Substitutions in a minibinder against a Brevundimonas adhesin E family protein

The target was a surface-adhesin E family protein from Brevundimonas, possibly a single domain of it.

Target sequence: MNVWGLMMAGACLAAPAVAAAQEEVLTTEPPAAAGAASWRTLSRTSATIYLVDVGSIAEAEGVKSVRLARTTRNPPSGADREHTVEQYQFRCPANQWRVVRTEEFGADGATIDAWDEADSTWLDVPAETNMAYLKAVACGGDVPGGRAWPRLEDFLASDRS

Starting binder sequence: MAKRRLTKWDKKQVASVLENVPKYTKEEAAEEARAYSEFVAMRNLIPEDQELVLNLIKILESK

In silico complex, binder last:
Amino acid sequence: MNVWGLMMAGACLAAPAVAAAQEEVLTTEPPAAAGAASWRTLSRTSATIYLVDVGSIAEAEGVKSVRLARTTRNPPSGADREHTVEQYQFRCPANQWRVVRTEEFGADGATIDAWDEADSTWLDVPAETNMAYLKAVACGGDVPGGRAWPRLEDFLASDRS
Amino acid sequence: MAKRRLTKWDKKQVASVLENVPKYTKEEAAEEARAYSEFVAMRNLIPEDQELVLNLIKILESK
């Protein structure tokens, strides 16, 4: 059961978040994804590093959602912050996934484009793929080993090893 | 179903991987080819960009 259960706006609430003087009642707090980011290396190839934000995992209407970043293993300089972030969704019991949003970040780490994938199709998660591992994280509560990064920019500035 | 272009990052990454193929072992190239095969299967790319990715996969698989 997800204790992050969310309600649309209203004037109810007993938590301190209610006392935050909002003009309309947000859910008792932002979705659970409002927690601090926690980026972890999910996998890597010789060219690409995949990171999952464990702090972005949220659930709505039976669908789990999670962010995945991709960046180069071989940046042209230590200053390069170029990467992408994608929002994935999983129907965990059905073993299905899709991408719903893509964000592009330039060499300075700033967003240069972002769009929703409005006609995204649900696909079966193939066994023994990056998507199967991402599903284990999003659906099964697995946490990839290694260092947790509160800010993706700090990982990008590191040696990315 | 709308067709899409590769992001600028994706195009740069494809070019970088192509340049580095001679440095990869067979295992590294196969791993890269699988990753790009998943990538292209999940996107409805415009024909030009799809061909770019498929060509990279072919080169990686022939290593």

Every structure and outcome here was computed by prediction, and none was measured in an assay.

1. The first trial applied Arg4Glu + Glu32Gly to the starting binder, the initial baseline. Arg4, in the opening loop, formed a salt bridge with target Glu117, while Glu32, in helix 2, hydrogen-bonded to target Thr45 and the backbone of Ser46 and Ala47. The pair was flagged for a large predicted affinity loss, and the variant could not be placed reliably. Reversing a charge beside Glu117 and deleting a hydrogen-bonding side chain were both plausible causes.

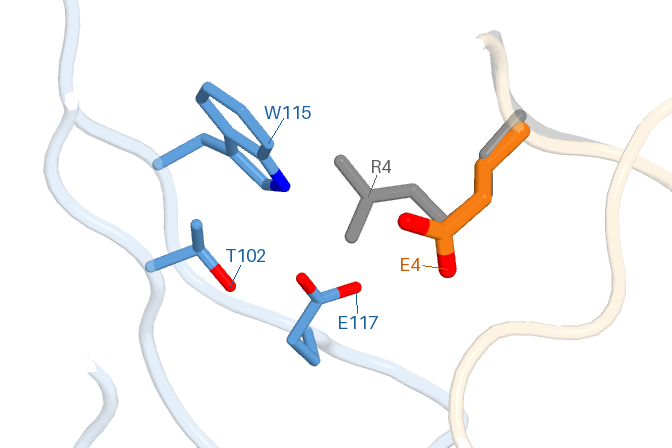
Arg4Glu overlaid on the baseline pose, with the old side chain gray, the new one orange, and target Thr102, Trp115 and Glu117 blue. Dashes in these pictures mark polar contacts in a single prediction; only those that persist from model to model count as bonds in the text.

2. Next came Thr7Asp + Glu38Asp. Loop residue Thr7 rested against target Glu104 and Trp115, and Glu38, in helix 2, against target Thr129. Carrying both, the binder formed a weaker predicted interaction than the baseline. Asp38 still reached Thr129. Asp7 kept the old contacts and gained a salt bridge with target Arg70, but sat close to target Glu86 and Glu104, where repulsion may have outweighed that gain.

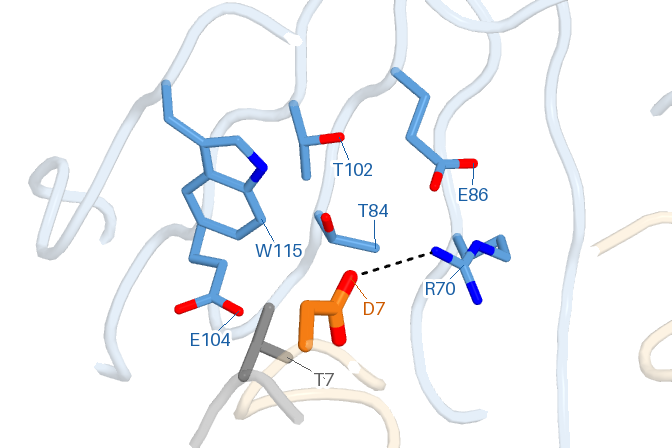
Thr7Asp among target Arg70, Glu86, Glu104 and Trp115.

3. Glu38Met was tested alone, replacing the acid that lay against target Thr129. After this substitution, the binder showed a large loss in computed affinity. No dependable binding geometry emerged, so contacts could not explain the drop, but a long, flexible nonpolar side chain seemed a poor fit here.

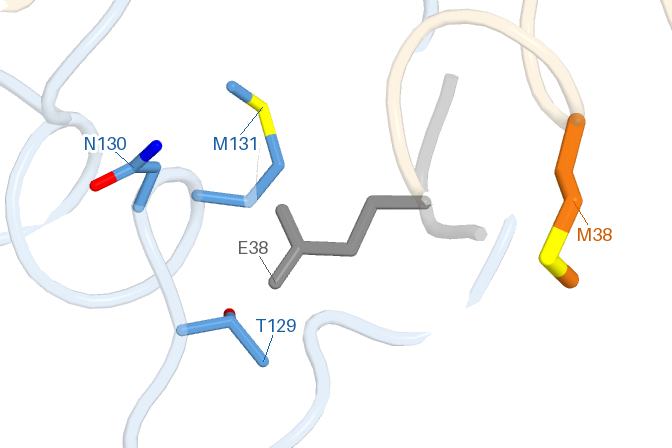
Glu38Met overlaid on the baseline pose near target Thr129, Asn130 and Met131.

4. This trial combined Ala2Arg + Trp9Gln + Ala35Phe + Met42Tyr. Trp9, in helix 1, lay across target Arg70, Thr71, Glu82, His83 and Thr84, and loop residue Met42 met target Trp97. Ala2 only grazed target Asp119, as Ala35 did Thr45 and Tyr50. The set was flagged for a large predicted affinity loss, with the binder's position left uncertain. Losing the broad indole ring was an obvious suspect, though crowding by Phe35 could also have contributed.

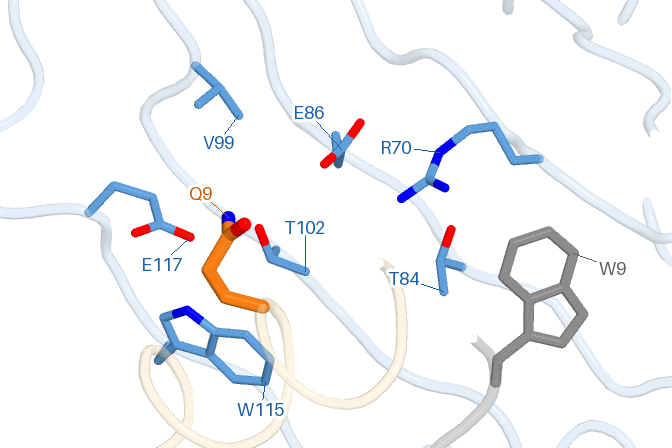
Trp9Gln overlaid on the baseline pose, with target residues including Arg70, Thr84 and Glu86.

5. In Phe39Ile + Ile46Asp, helix 2 residue Phe39 had leaned on target Arg70, while loop residue Ile46 had no lasting target contact. With these substitutions, the modelled interaction was stronger than the baseline's, and the variant became the new baseline. Neither new side chain held a consistent contact. Elsewhere, binder Glu38 gained a hydrogen bond to target Asn130, and binder Glu28 eased away from target Ser46. Helix 2 may have settled differently, but the contacts gave no clear explanation.

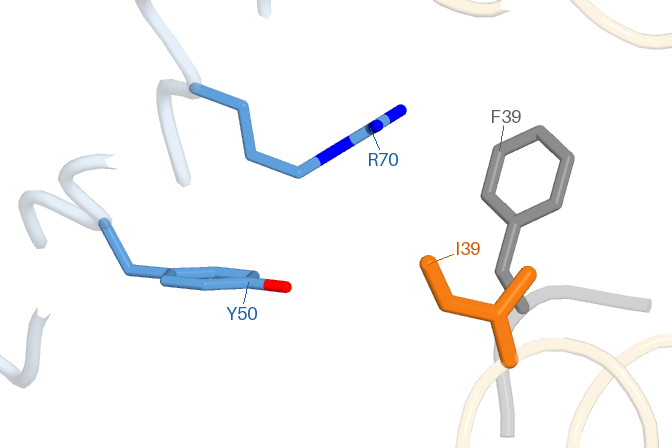
Phe39Ile beside target Tyr50 and Arg70.

6. The next set was Arg34Lys + Ser37Ala + Met42Gln + Lys63Arg. Met42 by now touched target Trp97, Pro126 and Met131, while Arg34 and Ser37 in helix 2 and the terminal Lys63 had no persistent partners. After the change, the binder showed a gain in predicted affinity, and all four were carried forward. Lys34 hydrogen-bonded to the backbone of target Glu128, Gln42 kept only Trp97, and Ala37 and Arg63 stayed clear. Binder Thr7 and Gln13 gained hydrogen bonds to target Thr84 and Thr72, respectively, while the Trp9 contact with Thr84 and the Glu38 bond to Asn130 were lost. The new polar contacts may have helped, but no single substitution could be credited.

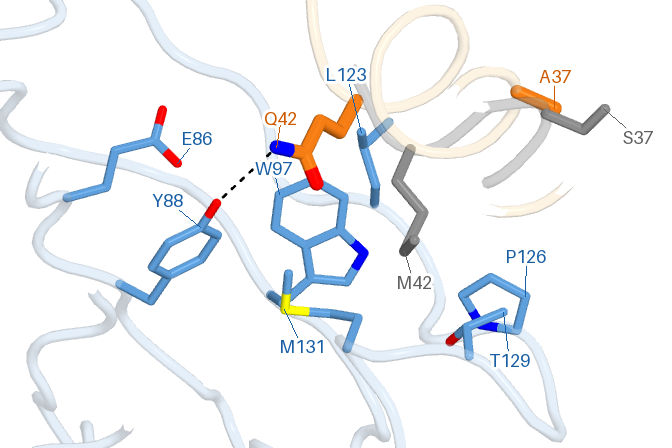
Met42Gln and Ser37Ala with target residues including Trp97, Pro126 and Met131.

7. Arg5Glu + Lys8Met + Glu28Asp + Arg43Ile followed. Loop residue Arg5 paired with target Asp113 and lay against Trp115, and Arg43, also in a loop, paired with target Glu86 despite sitting near Arg70. Lys8 brushed target Glu82, Glu104 and Ile112, and Glu28 brushed Ser46. The flag here was a large predicted affinity loss, without a trustworthy arrangement of the complex. Stripping positive charge from a binder facing so many acidic residues was a likely reason.

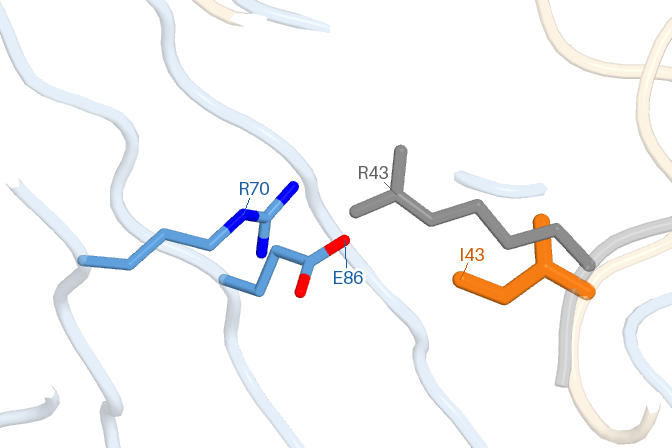
Arg43Ile overlaid on the baseline pose beside target Arg70 and Glu86.

8. Glu38Pro was tried by itself. Glu38 at this point touched target Thr129 and hydrogen-bonded to the backbone of Asn130. Carrying proline, the binder formed a stronger predicted interaction, and this became the baseline. Pro38 nestled against target Trp97 and Met131, binder Ala35 settled onto target Tyr50, and binder Gln13 lost its hydrogen bond to target Thr72. Since methionine had fared badly, nonpolar character alone was not the explanation. Proline's compact ring, or its effect on the backbone late in helix 2, probably suited this patch.

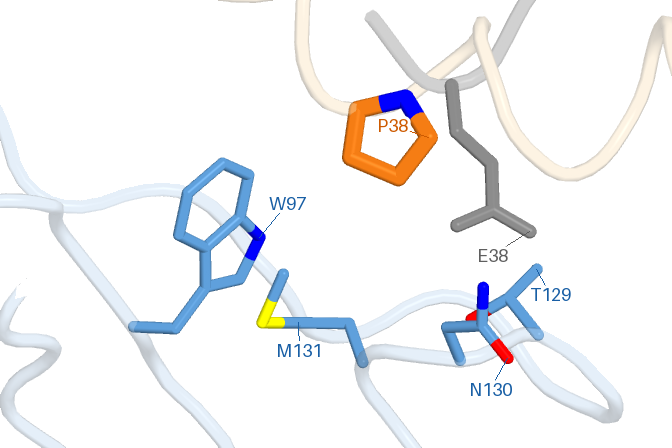
Glu38Pro beside target Trp97, Thr129, Asn130 and Met131.

9. This trial made Lys8Asn + Gln13Arg + Pro38Glu + Lys58Ala. Gln13, in helix 1, hydrogen-bonded to target Thr48 and the Ala47 backbone and touched Thr72, while Pro38 met target Trp97 and Met131. Lys8 skimmed target Glu82 and Glu104, and Lys58 in helix 3 had no regular partner. Afterward, computed affinity fell far below the baseline, and the binder found no convincing placement. Undoing the proline probably cost something, and arginine may have been too long for Gln13's site.

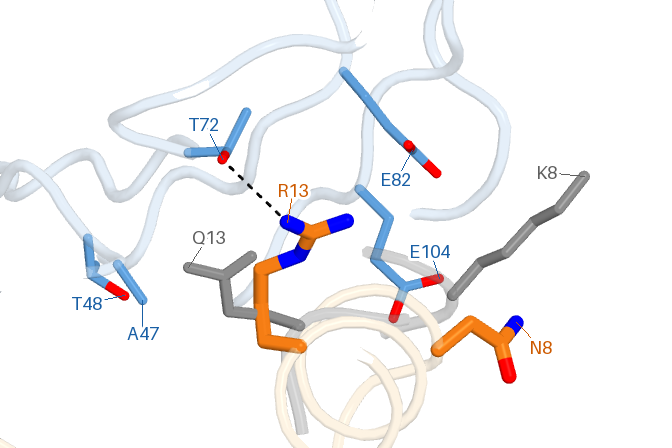
Gln13Arg and Lys8Asn with target Ala47, Thr48, Thr72, Glu82 and Glu104.

10. Glu32Asp shortened the side chain that bonded to target Thr45 and the backbone of Ser46 and Ala47. It was flagged for a large predicted affinity loss. Asp32 held on to Thr45 but lost the backbone bonds, and new hydrogen bonds from binder Trp9 to target Thr72 and binder Gln42 to the target Thr121 backbone did not compensate. With the charge unchanged, reach was the likely issue: aspartate appeared too short to cradle this target loop.

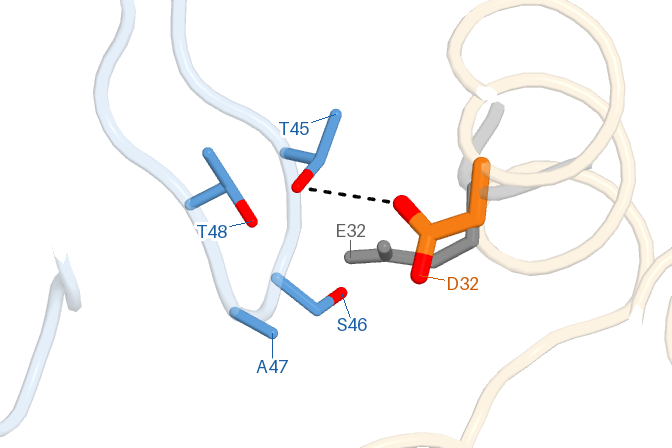
Glu32Asp beside target Thr45, Ser46, Ala47 and Thr48.

11. Thr7Tyr + Lys34Tyr came next. Thr7 hydrogen-bonded to target Thr84 and touched Glu104 and Trp115, while Lys34 bonded to the target Glu128 backbone and touched Thr129. With both tyrosines, the modelled interaction was far weaker than the baseline's. Tyr7 traded the Thr84 bond for bonds to target Glu86 and Thr102, and Tyr34 made no sustained contact. Binder Trp9 shifted from target Thr72 to Thr84 and gained a backbone bond to Glu104, while binder Arg5 lost target Asp113 and Trp115. The bulky Tyr7 may have displaced the opening loop, although losing Lys34 could have mattered as much.

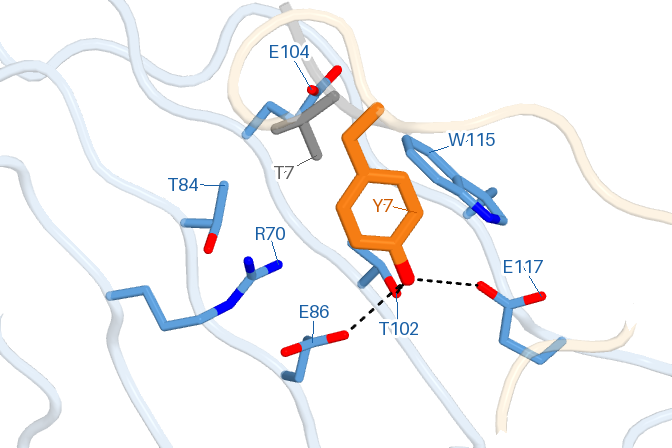
Thr7Tyr among target Thr84, Glu86, Thr102, Glu104 and Trp115.

12. The combination here was Arg4Leu + Lys8Tyr + Glu32Ala + Pro38Lys. Arg4, though near target Arg70, now formed salt bridges with Glu86 and Glu117 and touched Val99. Lys8 lightly met target Glu82 and Glu104, Glu32 gripped the target's Thr45 to Ala47 loop, and Pro38 sat against its Trp97 and Met131. After these substitutions, predicted affinity dropped sharply, and the complex could not be modelled with confidence. Several anchors went at once, and the single substitutions at 32 and 38 suggested that either change could have been costly.

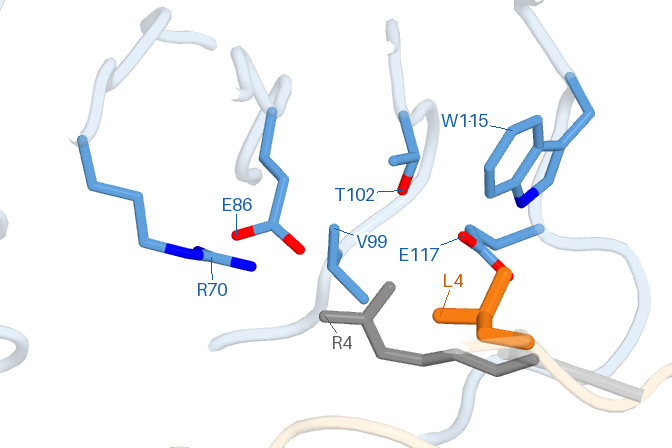
Arg4Leu overlaid on the baseline pose near target Arg70, Glu86, Val99 and Glu117.

13. Lys8Arg + Trp9Phe + Ala41Tyr + Gln42Tyr was then tested. Trp9 covered target Arg70, Thr71, Thr72, Glu82 and His83, and Gln42 touched Trp97. Lys8 made glancing contact with target Glu82 and Glu104, as Ala41 did with Leu123. The set was flagged for a predicted affinity loss. Phe9 kept most of the site, exchanging His83 for Thr84. Arg8 touched target Ile112 and bonded through its backbone to Glu104, Tyr42 added Leu123, and Tyr41 found no stable partner. Binder Pro38 picked up target Thr129, but binder Thr7 lost its Thr84 bond. That loss or the smaller ring at 9 may have outweighed the additions.

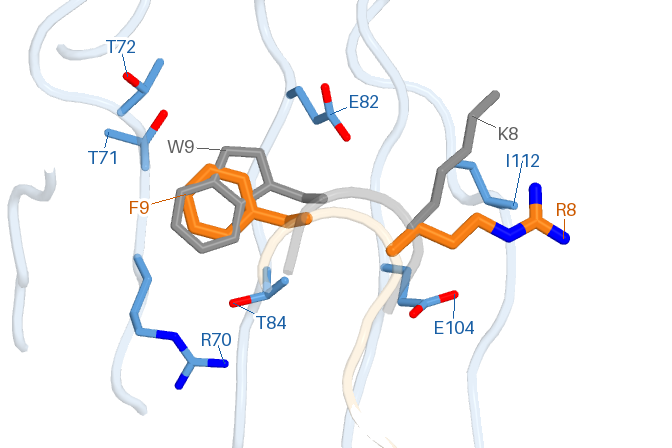
Trp9Phe and Lys8Arg with target residues including Arg70, Thr72, Glu82, Glu104 and Ile112.

14. In Ala2Gly + Gln13Pro, Ala2 had only grazed target Asp119, whereas Gln13 had bonded to target Ala47 and Thr48 and touched Thr72. Carrying the pair, the binder formed a much weaker predicted interaction, with no well-defined docking position. Proline was the likelier cause, since it could not replace glutamine's hydrogen bonds and may have distorted helix 1.

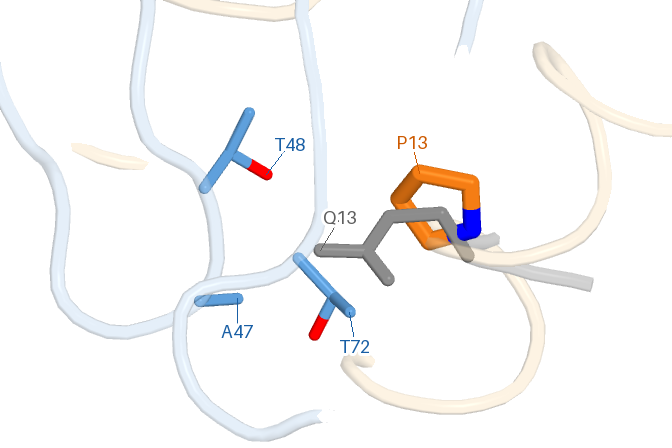
Gln13Pro overlaid on the baseline pose near target Ala47, Thr48 and Thr72.

15. Ala2Glu + Lys8Glu + Glu28Tyr + Ala35Leu followed. Ala35 sat against target Tyr50, and the others had only marginal target contacts: Ala2 with Asp119, Lys8 with Glu82 and Glu104, and Glu28 with Ser46. After the change, the binder showed a large loss in computed affinity and could not be positioned reliably. The new glutamates may have been repelled by the target's acids, or leucine may have been too large beside Tyr50.

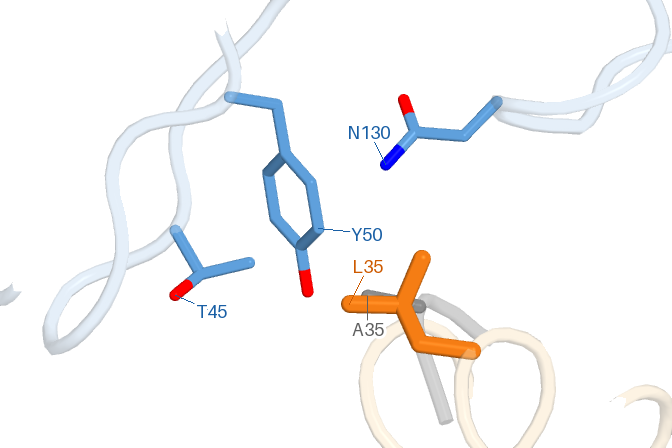
Ala35Leu near target Thr45, Tyr50 and Asn130.

16. This trial paired Ala2Lys + Val17Ile. Ala2 lay at the fringe of target Asp119, and Val17, in helix 1, just reached target Ala47. The pair was flagged as making little difference to predicted affinity, so the baseline stayed. Ile17 made fuller contact with Ala47, while Lys2 had no consistent partner. These peripheral changes apparently added little.

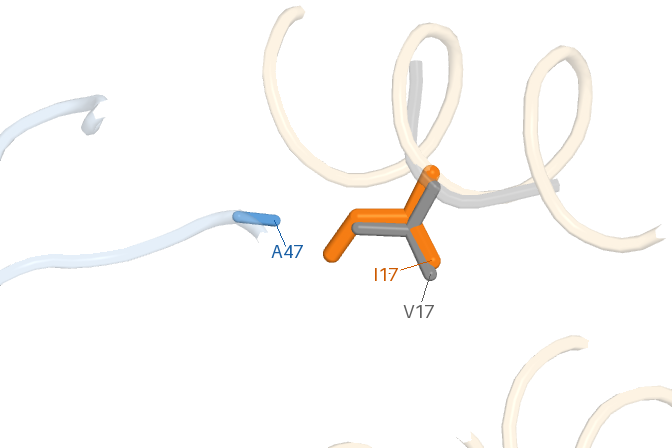
Val17Ile beside target Ala47.

17. In Glu28Asp + Glu32Leu, Glu28 had faintly touched target Ser46, and Glu32 had bonded to target Thr45 and the Ser46 and Ala47 backbone. With both substitutions, the modelled interaction was far weaker than the baseline's. Asp28 gained a hydrogen bond to Ser46, and binder Gln13 gained contact with Ala47, but Leu32 merely rested against Thr45. As with Glu32Asp, losing the bonds to the loop's backbone was the probable cause.

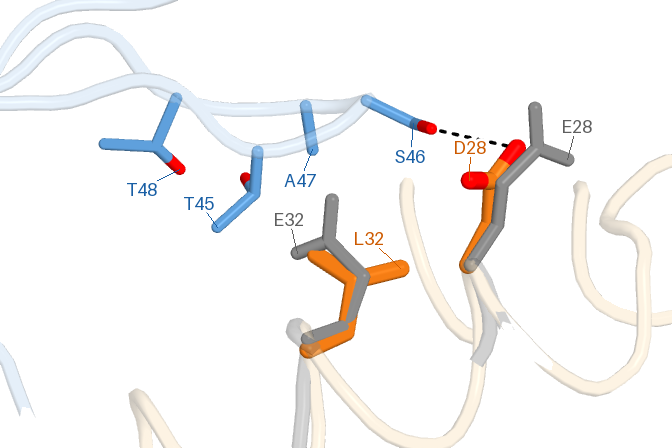
Glu32Leu and Glu28Asp beside target Thr45, Ser46, Ala47 and Thr48.

The best design overall was the baseline from trial 8, carrying Arg34Lys + Ser37Ala + Glu38Pro + Phe39Ile + Met42Gln + Ile46Asp + Lys63Arg. Its predicted binding was far better than the starting binder's, and its interface was modelled with confidence.

Final binder sequence: MAKRRLTKWDKKQVASVLENVPKYTKEEAAEEAKAYAPIVAQRNLDPEDQELVLNLIKILESR

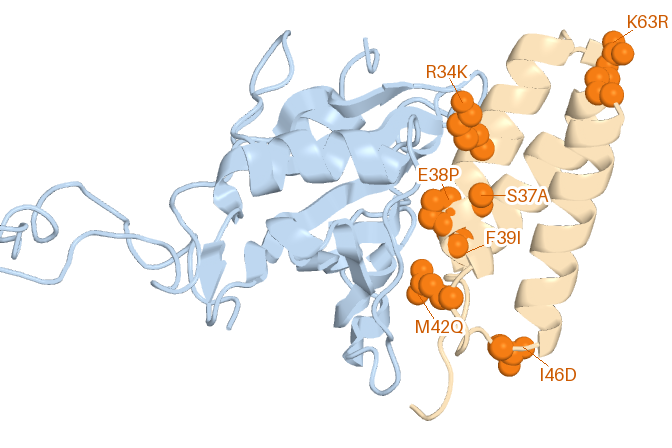
The whole final complex, with the target pale blue, the binder pale orange, and side chains that differ from the start as orange spheres.

The clearest evidence of what this target wanted came from binder positions 32 and 38, which were each changed alone. The predictions favored glutamate at 32, long enough to hydrogen-bond with the backbone of the target's Thr45 to Ala47 loop, and a compact proline at 38 against target Trp97 and Met131.

With less certainty, they favored Arg4 and Arg5 facing target Glu86, Glu104, Asp113 and Glu117, a small neutral Thr7 bonding to target Thr84, and the broad ring of Trp9 over target Arg70 to Thr72, Glu82 and His83. They also favored Gln13 bonding to target Ala47 and Thr48, Lys34 reaching the Glu128 backbone, a small Ala35 against Tyr50, and Gln42 beside Trp97. Binder Asp10 and Lys12 formed salt bridges with target Arg70 and Glu82, and Tyr24 touched Ser46, but these were never varied.

The predictions argued against shortening Glu32 or removing its carboxylate, and against methionine at 38. More tentatively, they disfavored new acids near the binder's N-terminus, bulk at 7 or 35, and replacing Trp9 or Gln13.